The target is mouse acyl-coenzyme A thioesterase 13.

Target sequence: MSSMTQNLREVMKVMFKVPGFDRVLEKVTLVSAAPEKLICEMKVEEQHTNKLGTLHGGLTATLVDSISTMALMCTERGAPGVSVDMNITYMSPAKIGEEIVITAHILKQGKTLAFASVDLTNKTTGKLIAQGRHTKHLGN

Starting minibinder sequence: MINALIYLLEELARKSDKEGRKILEKVIKLLKEMKKTGSKSEKKEIAREIIKELKNYEGDDDFKEILKEIMEIIKKLA

Predicted starting complex, target first:
């Protein structure tokens, strides 16, 4: 809708095509971008699941890491930084065929540290799937 | 948005050979200049220069396709 959202959507599509670990996120789409807030979505497909057919906990961690980092880079002083701490609480499963919404907020951005939260929710029911916090150091 | 492009290009530069890295580092420098300017006409000039530099990239075919998409994004910024 906004030019910020549309432009960032194109960048993210390209970013997740690059050969490497982040390609696991290629099915993620940007819904909206605003200062200090990103909303993305993804349909859970077989390649996203653990042995039980539910969203892999490692992929949830990757979503928390990558989407909060993207939210940080959308701020005026944005830089990718390096992870200091990442905490994830897994509350309910997401099954193949379900759509998830990934909502990232920049809670605070100081000189040296940035604090972010990321919620994964079921798109249809709004049920909380997982909740993450990510603290990043903004230096080199 | 420019920060995200710089982040992406830094990754491609690290994964590129010496020739490709030189081109991509030049493009990164130009993007940083584009970030600093408030002038729309200066941004258009820098965008044209970035596209010219990216066309010189002769590395990995997968990266060439990615850079073509990046060129389209840069055209929209200007």
């Amino acid at each position: 809708m906004s030019s910020m959202t549309q432009n960032l959507r194109e960048v993210m599509k390209v970013m997740f095509k690059v050969p490497g670990f982040d390609r696991v996120l290629e099915k993620v789409t940007l819904v909206s971008a605003a200062p200090e807030k990103l909303i993305c979505e993804m349909k859970v497909e077989e390649q996203h699941t653990n042995k039980l057919g539910t969203l892999h906990g490692g992929l949830t961690a990757t979503l928390v890491d990558s989407i909060s980092t993207m939210a940080l880079m959308c701020t005026e002083r944005g830089a990718p930084g390096v992870s200091v701490d990442m905490n994830i609480t897994y509350m309910s499963p997401a099954k193949i065929g379900e759509e998830i919404v990934i909502t990232a907020h920049i809670l605070k951005q100081g000189k040296t540290l940035a604090f972010a939260s990321v919620d994964l929710t079921n798109k249809t029911t709004g049920k909380l799937i997982a909740q993450g916090r990510h603290t990043k150091h903004l230096g080199n | 948005m420019i920060n995200a492009l710089i982040y992406l290009l830094e990754e491609l530069a690290r994964k590129s050979d010496k020739e490709g890295r030189k081109i991509l580092e030049k493009v990164i420098k130009l993007l940083k200049e584009m970030k600093k300017t408030g002038s729309k006409s200066e941004k258009k000039e820098i965008a044209r220069e970035i596209i010219k530099e990216l066309k010189n990239y002769e590395g990995d075919d997968d990266f060439k396709e990615i850079l073509k998409e990046i060129m389209e994004i840069i055209k929209k910024l200007a």

All structures and binding changes here are computed predictions, not laboratory measurements.

## Round 1

True or false: Leu8Phe/Phe63Trp/Ile73Arg weakens the binder. True: predicted binding falls far below that of the starting design, which remains the reference, the best design so far.

Originally, binder Leu8 rests against target Val14 and Met15, binder Phe63 against target Pro19, and binder Ile73 against target Glu10 and Val11. Larger side chains may crowd this mostly nonpolar surface, but the mutant cannot be placed reliably on the target, so the cause stays uncertain.

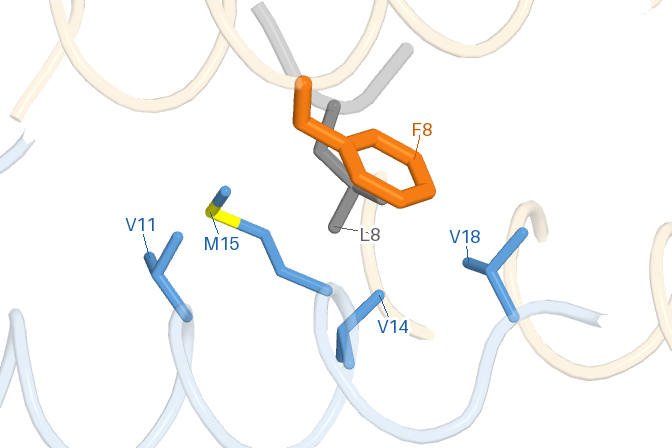
Binder Leu8Phe, old side chain gray and new one orange, with target Val11, Val14, Met15 and Val18 in blue. Only one of the repeated predictions is pictured each time, with dashes for its possible hydrogen bonds; only those that persist from model to model count as bonds in the text.

## Round 2

If Leu5Tyr went into the binder, would the complex be more or less stable? Far less stable, by prediction, so leucine stays.

Both side chains reach target Val11 from binder helix 1. With tyrosine, however, binder Met1 leaves that valine, and binder Asn3 changes hydrogen-bond partners on the target backbone. The larger, polar-tipped ring may displace the start of the helix.

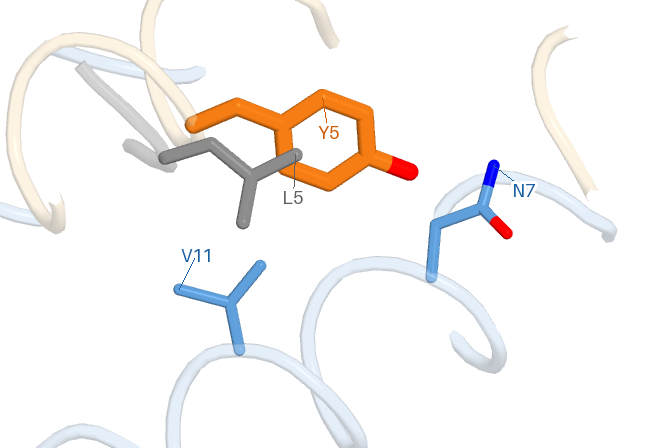
Binder Leu5Tyr with target Asn7 and Val11.

## Round 3

If we introduced Ala4Pro, should we expect the binder to improve? Yes, improvement is expected, and this becomes the reference.

Alanine only grazes a hydrophobic patch of target Leu8, Val11, Met15, Met70 and Met73, whereas proline settles against target Leu8. Binder Tyr7 also gains contact with target Ala79 and a hydrogen bond to the target Gly78 backbone, which binder Asn3 relinquishes. Proline is often tolerated in a helix's first turn, where its ring plausibly adds rigid, nonpolar surface.

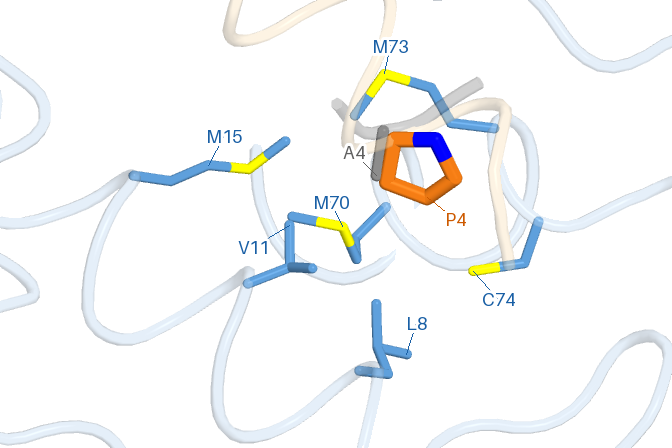
Binder Ala4Pro with target Leu8, Val11, Met15, Met70 and Met73.

## Round 4

Does Tyr7Phe/Lys15Trp compromise binding relative to the reference? Yes, predicted binding drops sharply, and neither mutation is kept.

Phenylalanine still touches target Met73 and Pro80 but, lacking a hydroxyl, loses the hydrogen bond to target Gly78. Tryptophan preserves lysine's bond to the target Pro19 backbone and adds packing there and on target Val18. Either the missing hydroxyl or the added bulk could be responsible.

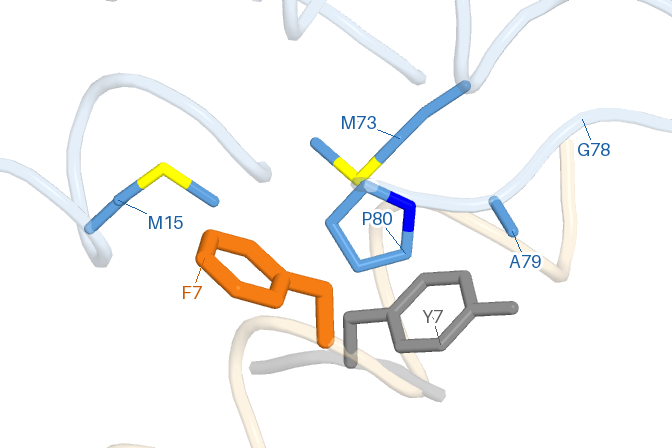
Binder Tyr7Phe with target Met15, Met73, Gly78 and Pro80.

## Round 5

True or false: Met1His/Asn3His/Ile73Asp makes a weaker binder. True, it is predicted to be much weaker, and the reference stands.

Binder residue 1 moves from target Met4 and Leu8 to Cys74, while binder residue 3 loses its hydrogen bonds to the target backbone at Thr75 and Glu76. On binder helix 4, Asp73 gives up isoleucine's contact with target Val11 and puts a negative charge beside target Glu10. Repulsion is a plausible contributor, though it is not tested alone.

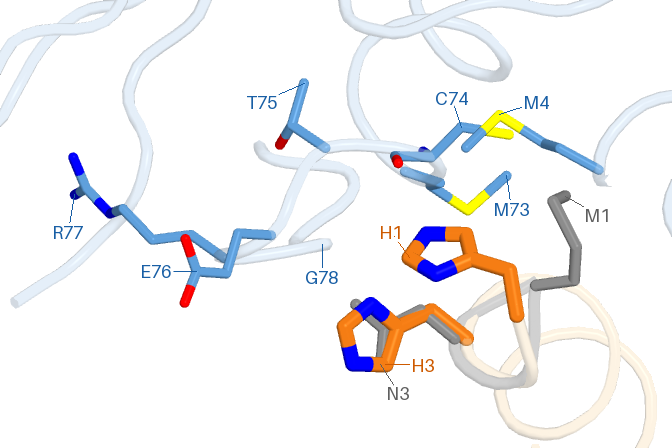
Binder Met1His/Asn3His with target Met4, Cys74, Thr75, Glu76 and Gly78.

## Round 6

Would Lys29Glu/Lys32Arg/Lys75Arg leave the complex more or less stable? About equally stable in the prediction, so the reference is unchanged.

These positions on binder helices 2 and 4 make no lasting target contact before or after, which probably explains why even a charge reversal is tolerated.

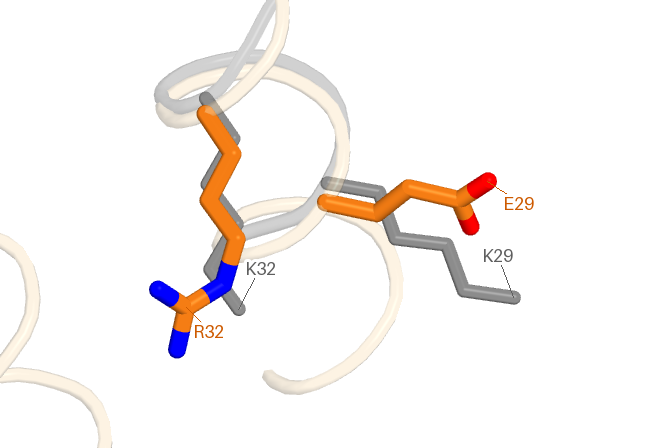
Binder Lys29Glu/Lys32Arg, with no target residue near enough to draw.

## Round 7

Should we expect Leu12Ser to improve the binder? No, expect a decline, so leucine is retained.

Leu12, on binder helix 1, covers target Val18, while the small, polar serine has no consistent partner. Binder Pro4 also loses target Leu8, and binder Leu8 loses target Val14. This suggests that one hydrophobic contact helps seat much of the helix.

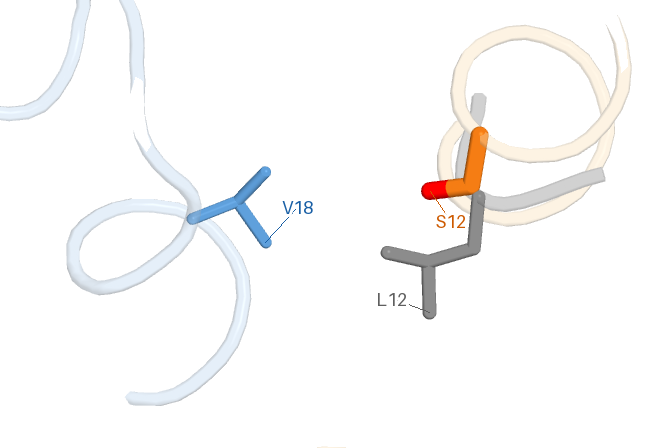
Binder Leu12Ser with target Val18.

## Round 8

Does Glu11Gln/Lys35Gly/Ser41Arg compromise binding? No, its predicted binding matches the reference, which stays in place.

Binder Glu11 only brushes target Val18, and binder Lys35 scarcely reaches target Glu76. Their replacements make no persistent contact, nor does either residue at binder position 41. There seems to be little here to lose.

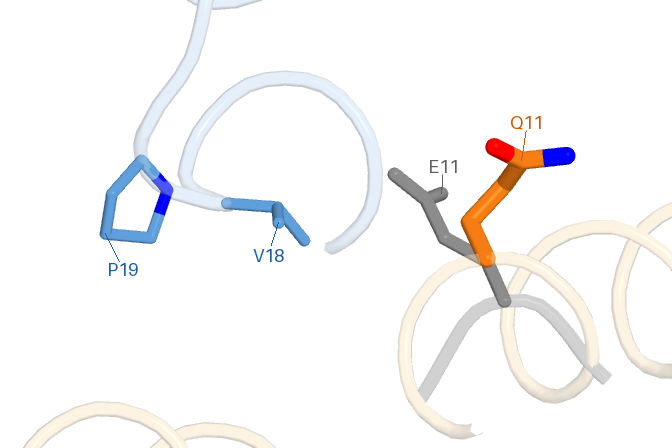
Binder Glu11Gln with target Val18 and Pro19.

## Round 9

True or false: Tyr7Val/Lys15Tyr/Glu69Val weakens binding. True, the computed loss is large, and the mutations are dropped.

Each position keeps some packing but loses a polar interaction. Binder Val7 cannot make tyrosine's hydrogen bond to target Gly78, binder Tyr15 lacks lysine's bond to target Pro19, and binder Val69 cannot form a salt bridge with target Lys17. Valine also suits helices poorly. These possible costs cannot be separated here.

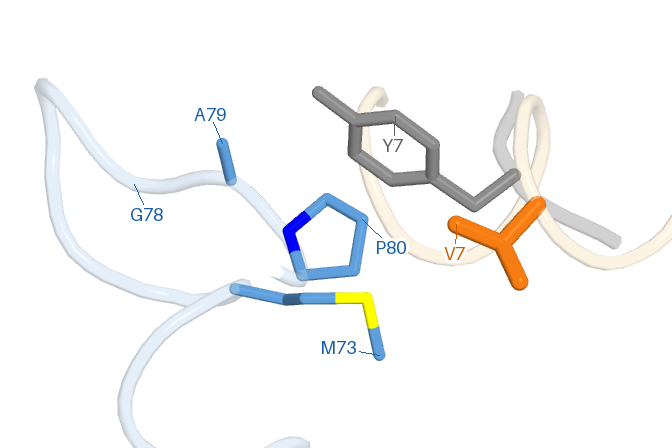
Binder Tyr7Val with target Met73, Gly78, Ala79 and Pro80.

## Round 10

With Glu11Gln/Gly38Asp in the binder, would the complex be more or less stable? Its modelled stability is about the same, and neither mutation is adopted.

Binder Gln11 gives up only a marginal contact with target Val18, and binder loop position 38 has no regular partner either way. Binder Tyr7 loses its hydrogen bond to target Gly78, as it also does in round 8, so that bond appears dispensable.

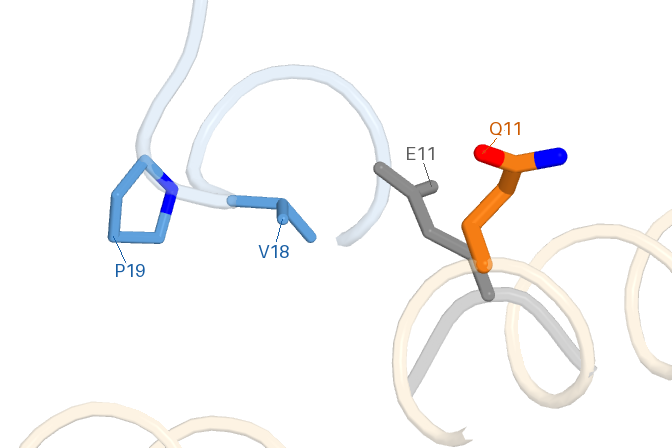
Binder Glu11Gln beside target Val18 and Pro19.

## Round 11

If we introduced Asn3Pro/Glu11Met/Ile66Ala, should the binder improve? No, expect no meaningful change, and the reference holds.

Binder Pro3 replaces hydrogen bonds to the target backbone with packing against target Met73 and Gly78. Binder Met11 reaches target Met15 and Val18, while binder Ala66 largely withdraws from that valine. Gains on helix 1 may offset a loss on helix 4, or each change may matter little.

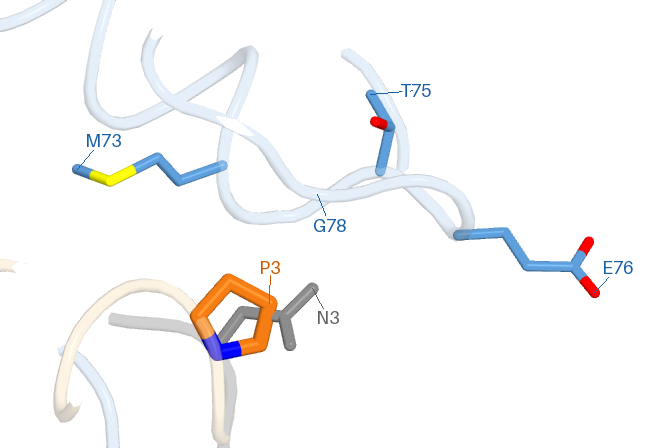
Binder Asn3Pro with target Met73, Thr75, Glu76 and Gly78.

## Round 12

Does Pro4Ala/Lys29Glu/Ile66Met compromise binding relative to the reference? Yes, predicted binding is weaker, so the variant is set aside.

Alanine loses proline's close fit against target Leu8, and binder residue 66 shifts from target Val18 to Val14. Binder position 29 remains outside the interface. Given round 3, removing proline is a reasonable suspect, although methionine may contribute.

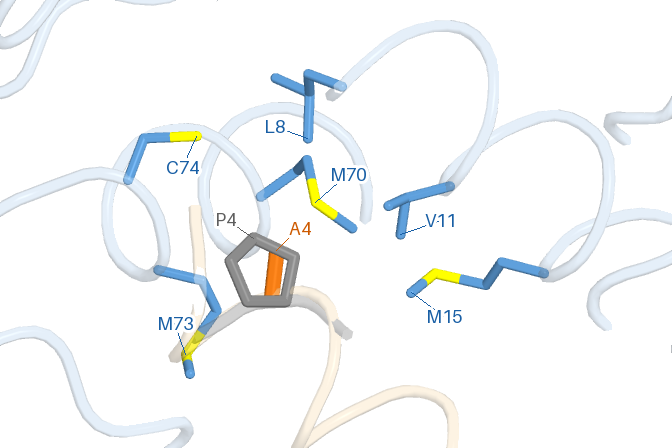
Binder Pro4Ala with target Leu8, Val11, Met15, Met70 and Met73.

## Round 13

True or false: Asp60Ser/Asp62Glu makes a weaker binder. False, it is predicted to be slightly stronger and becomes the reference.

Neither aspartate engages the target consistently. Glu62, on binder helix 4, is one carbon longer, lies against target Pro19 and forms a salt bridge with target Arg23. Binder Ser60 remains unengaged in its loop. Extra reach is an appealing explanation, but the two mutations are only tested together.

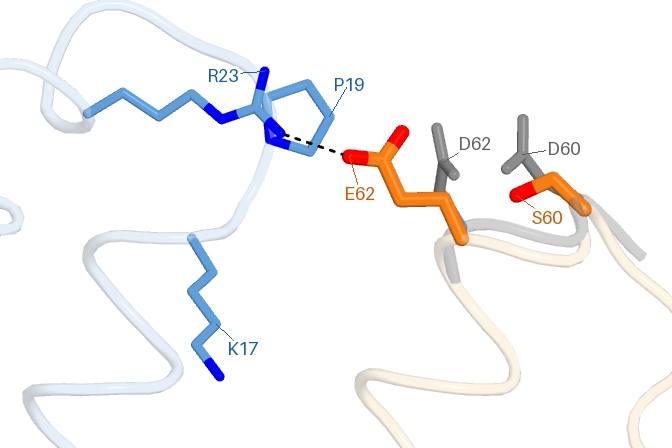
Binder Asp60Ser/Asp62Glu with target Lys17, Pro19 and Arg23.

## Round 14

If Leu12Val/Ile66Trp/Glu69Met went in, would the complex be more or less stable? Much less stable, the prediction says, and none is carried forward.

The shorter binder Val12 hardly reaches target Val18, echoing round 7. Binder Met69 keeps contact with target Val14 but loses the salt bridge to target Lys17. Binder Trp66 spreads from target Val18 onto Pro19, which binder Glu62 no longer touches. Lost packing, lost charge pairing and crowding could all contribute.

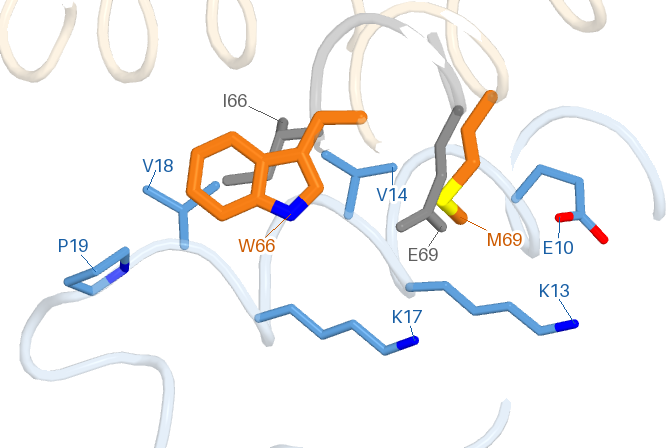
Binder Ile66Trp/Glu69Met with target Val14, Lys17, Val18 and Pro19.

## Round 15

Should we expect Pro4Ala alone to improve the binder? No, a decline is expected, and proline stays.

In this reference, binder Pro4 nestles against target Leu8, Met70 and Met73, all of which alanine merely skims. This single reversal agrees with round 3 and supports a real contribution from the ring in the model, through packing, rigidity or both.

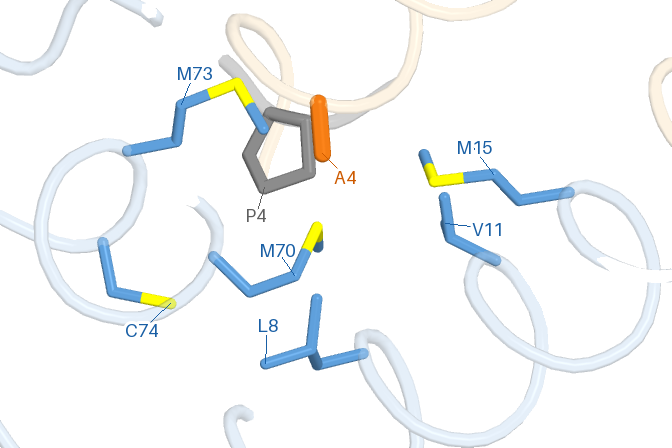
Binder Pro4Ala beside target Leu8, Met70 and Met73.

## Round 16

Does Met1Thr/Glu11Trp/Glu69Asp compromise binding? No, computed binding is level with the reference, which is retained.

Binder residue 1 exchanges target Asn7, Leu8 and Val11 for Cys74, and binder Trp11 adds target Met15 to the existing Val18 contact. Binder Asp69 preserves both the packing against target Val14 and the salt bridge to target Lys17. Set beside rounds 9 and 14, this hints that charge matters more than length there.

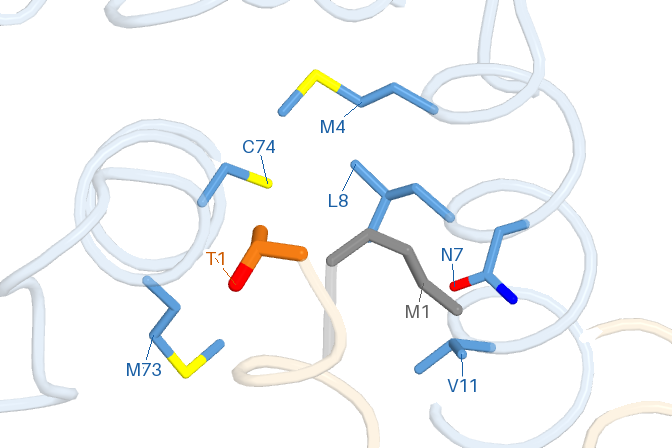
Binder Met1Thr with target Asn7, Leu8, Val11 and Cys74.

## Round 17

True or false: Pro4Ala/Glu11Gln/Ile66Met weakens the binder. False; predicted binding barely shifts, and the reference remains.

Alanine again loosens contact with target Leu8, Met70 and Met73, and binder Gln11 lets go of target Val18. Binder Met66, however, now spans target Val14, Lys17 and Val18. That coverage, broader than in round 12, may compensate for the missing proline.

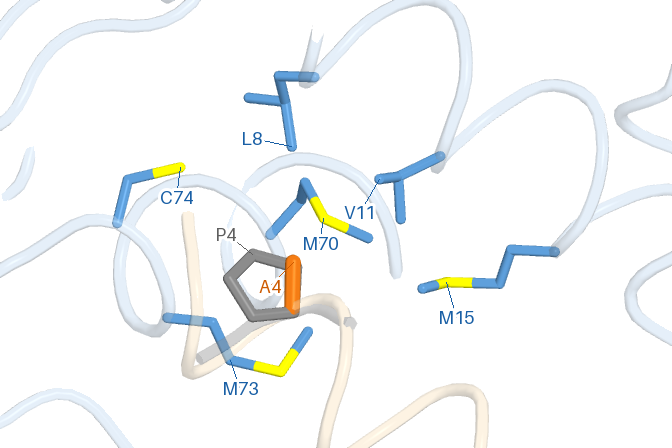
Binder Pro4Ala with target Leu8, Met15, Met70 and Met73.

## Round 18

Would Asn3Gly/Phe63Ile/Ile66Leu make the complex more or less stable? More stable, by prediction, and this becomes the reference.

Binder Leu66 lies across target Val14, Lys17 and Val18, where isoleucine meets only Val18. Binder Gly3 gives up hydrogen bonds to the target backbone at Met73 and Thr75, and binder Ile63 loses phenylalanine's contact with target Pro19. Leucine's wider coverage and greater preference for helices may outweigh those losses, though no variant isolates it.

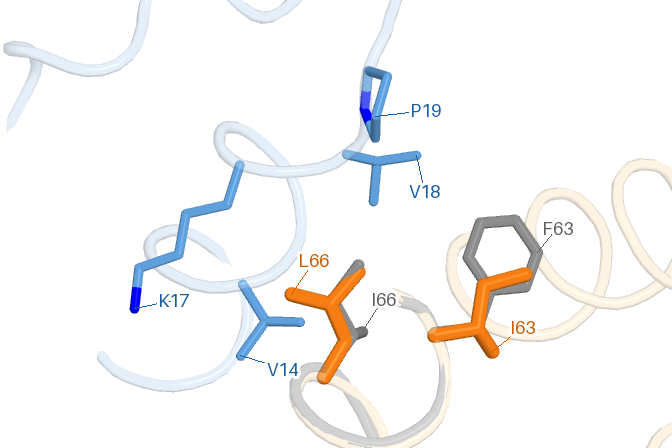
Binder Phe63Ile/Ile66Leu with target Val14, Lys17, Val18 and Pro19.

## What the predictions favor

The best design is that of round 18, which carries Asn3Gly/Ala4Pro/Asp60Ser/Asp62Glu/Phe63Ile/Ile66Leu. Its predicted binding is far better than that of the start, and its interface is modelled with confidence.

Final sequence: MIGPLIYLLEELARKSDKEGRKILEKVIKLLKEMKKTGSKSEKKEIAREIIKELKNYEGSDEIKELLKEIMEIIKKLA

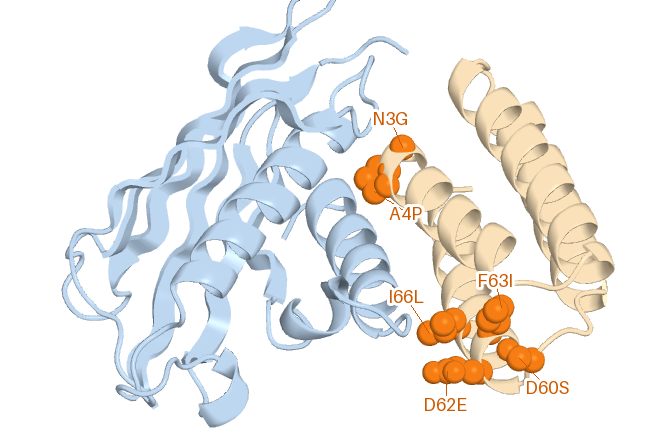
The final complex, with the target pale blue, the binder pale orange and side chains that differ from the start as orange spheres.

The predictions favor a closely fitted, mostly nonpolar face on binder helices 1 and 4. Single mutations give the clearest support to binder Pro4 against target Leu8, Met70 and Met73, to binder Leu12 against target Val18, and to leucine over tyrosine at binder position 5.

Evidence from combined mutations is less direct. It favors binder Tyr7 against target Met15, Met73 and Pro80, and medium-sized aliphatic side chains at binder positions 8, 66 and 73 along the target's Val11, Val14 and Val18. Around them, it favors binder Lys15 bonding to the target Pro19 backbone, binder Glu62 pairing with target Arg23, and an acidic binder residue 69 pairing with target Lys17.

The predictions argue against shrinking binder Pro4 or Leu12 and, more tentatively, against large aromatics at binder positions 8, 15 and 66 or a negative charge beside target Glu10. Binder positions 3 and 11 accept varied side chains, while charge changes away from the interface bring no predicted benefit on their own.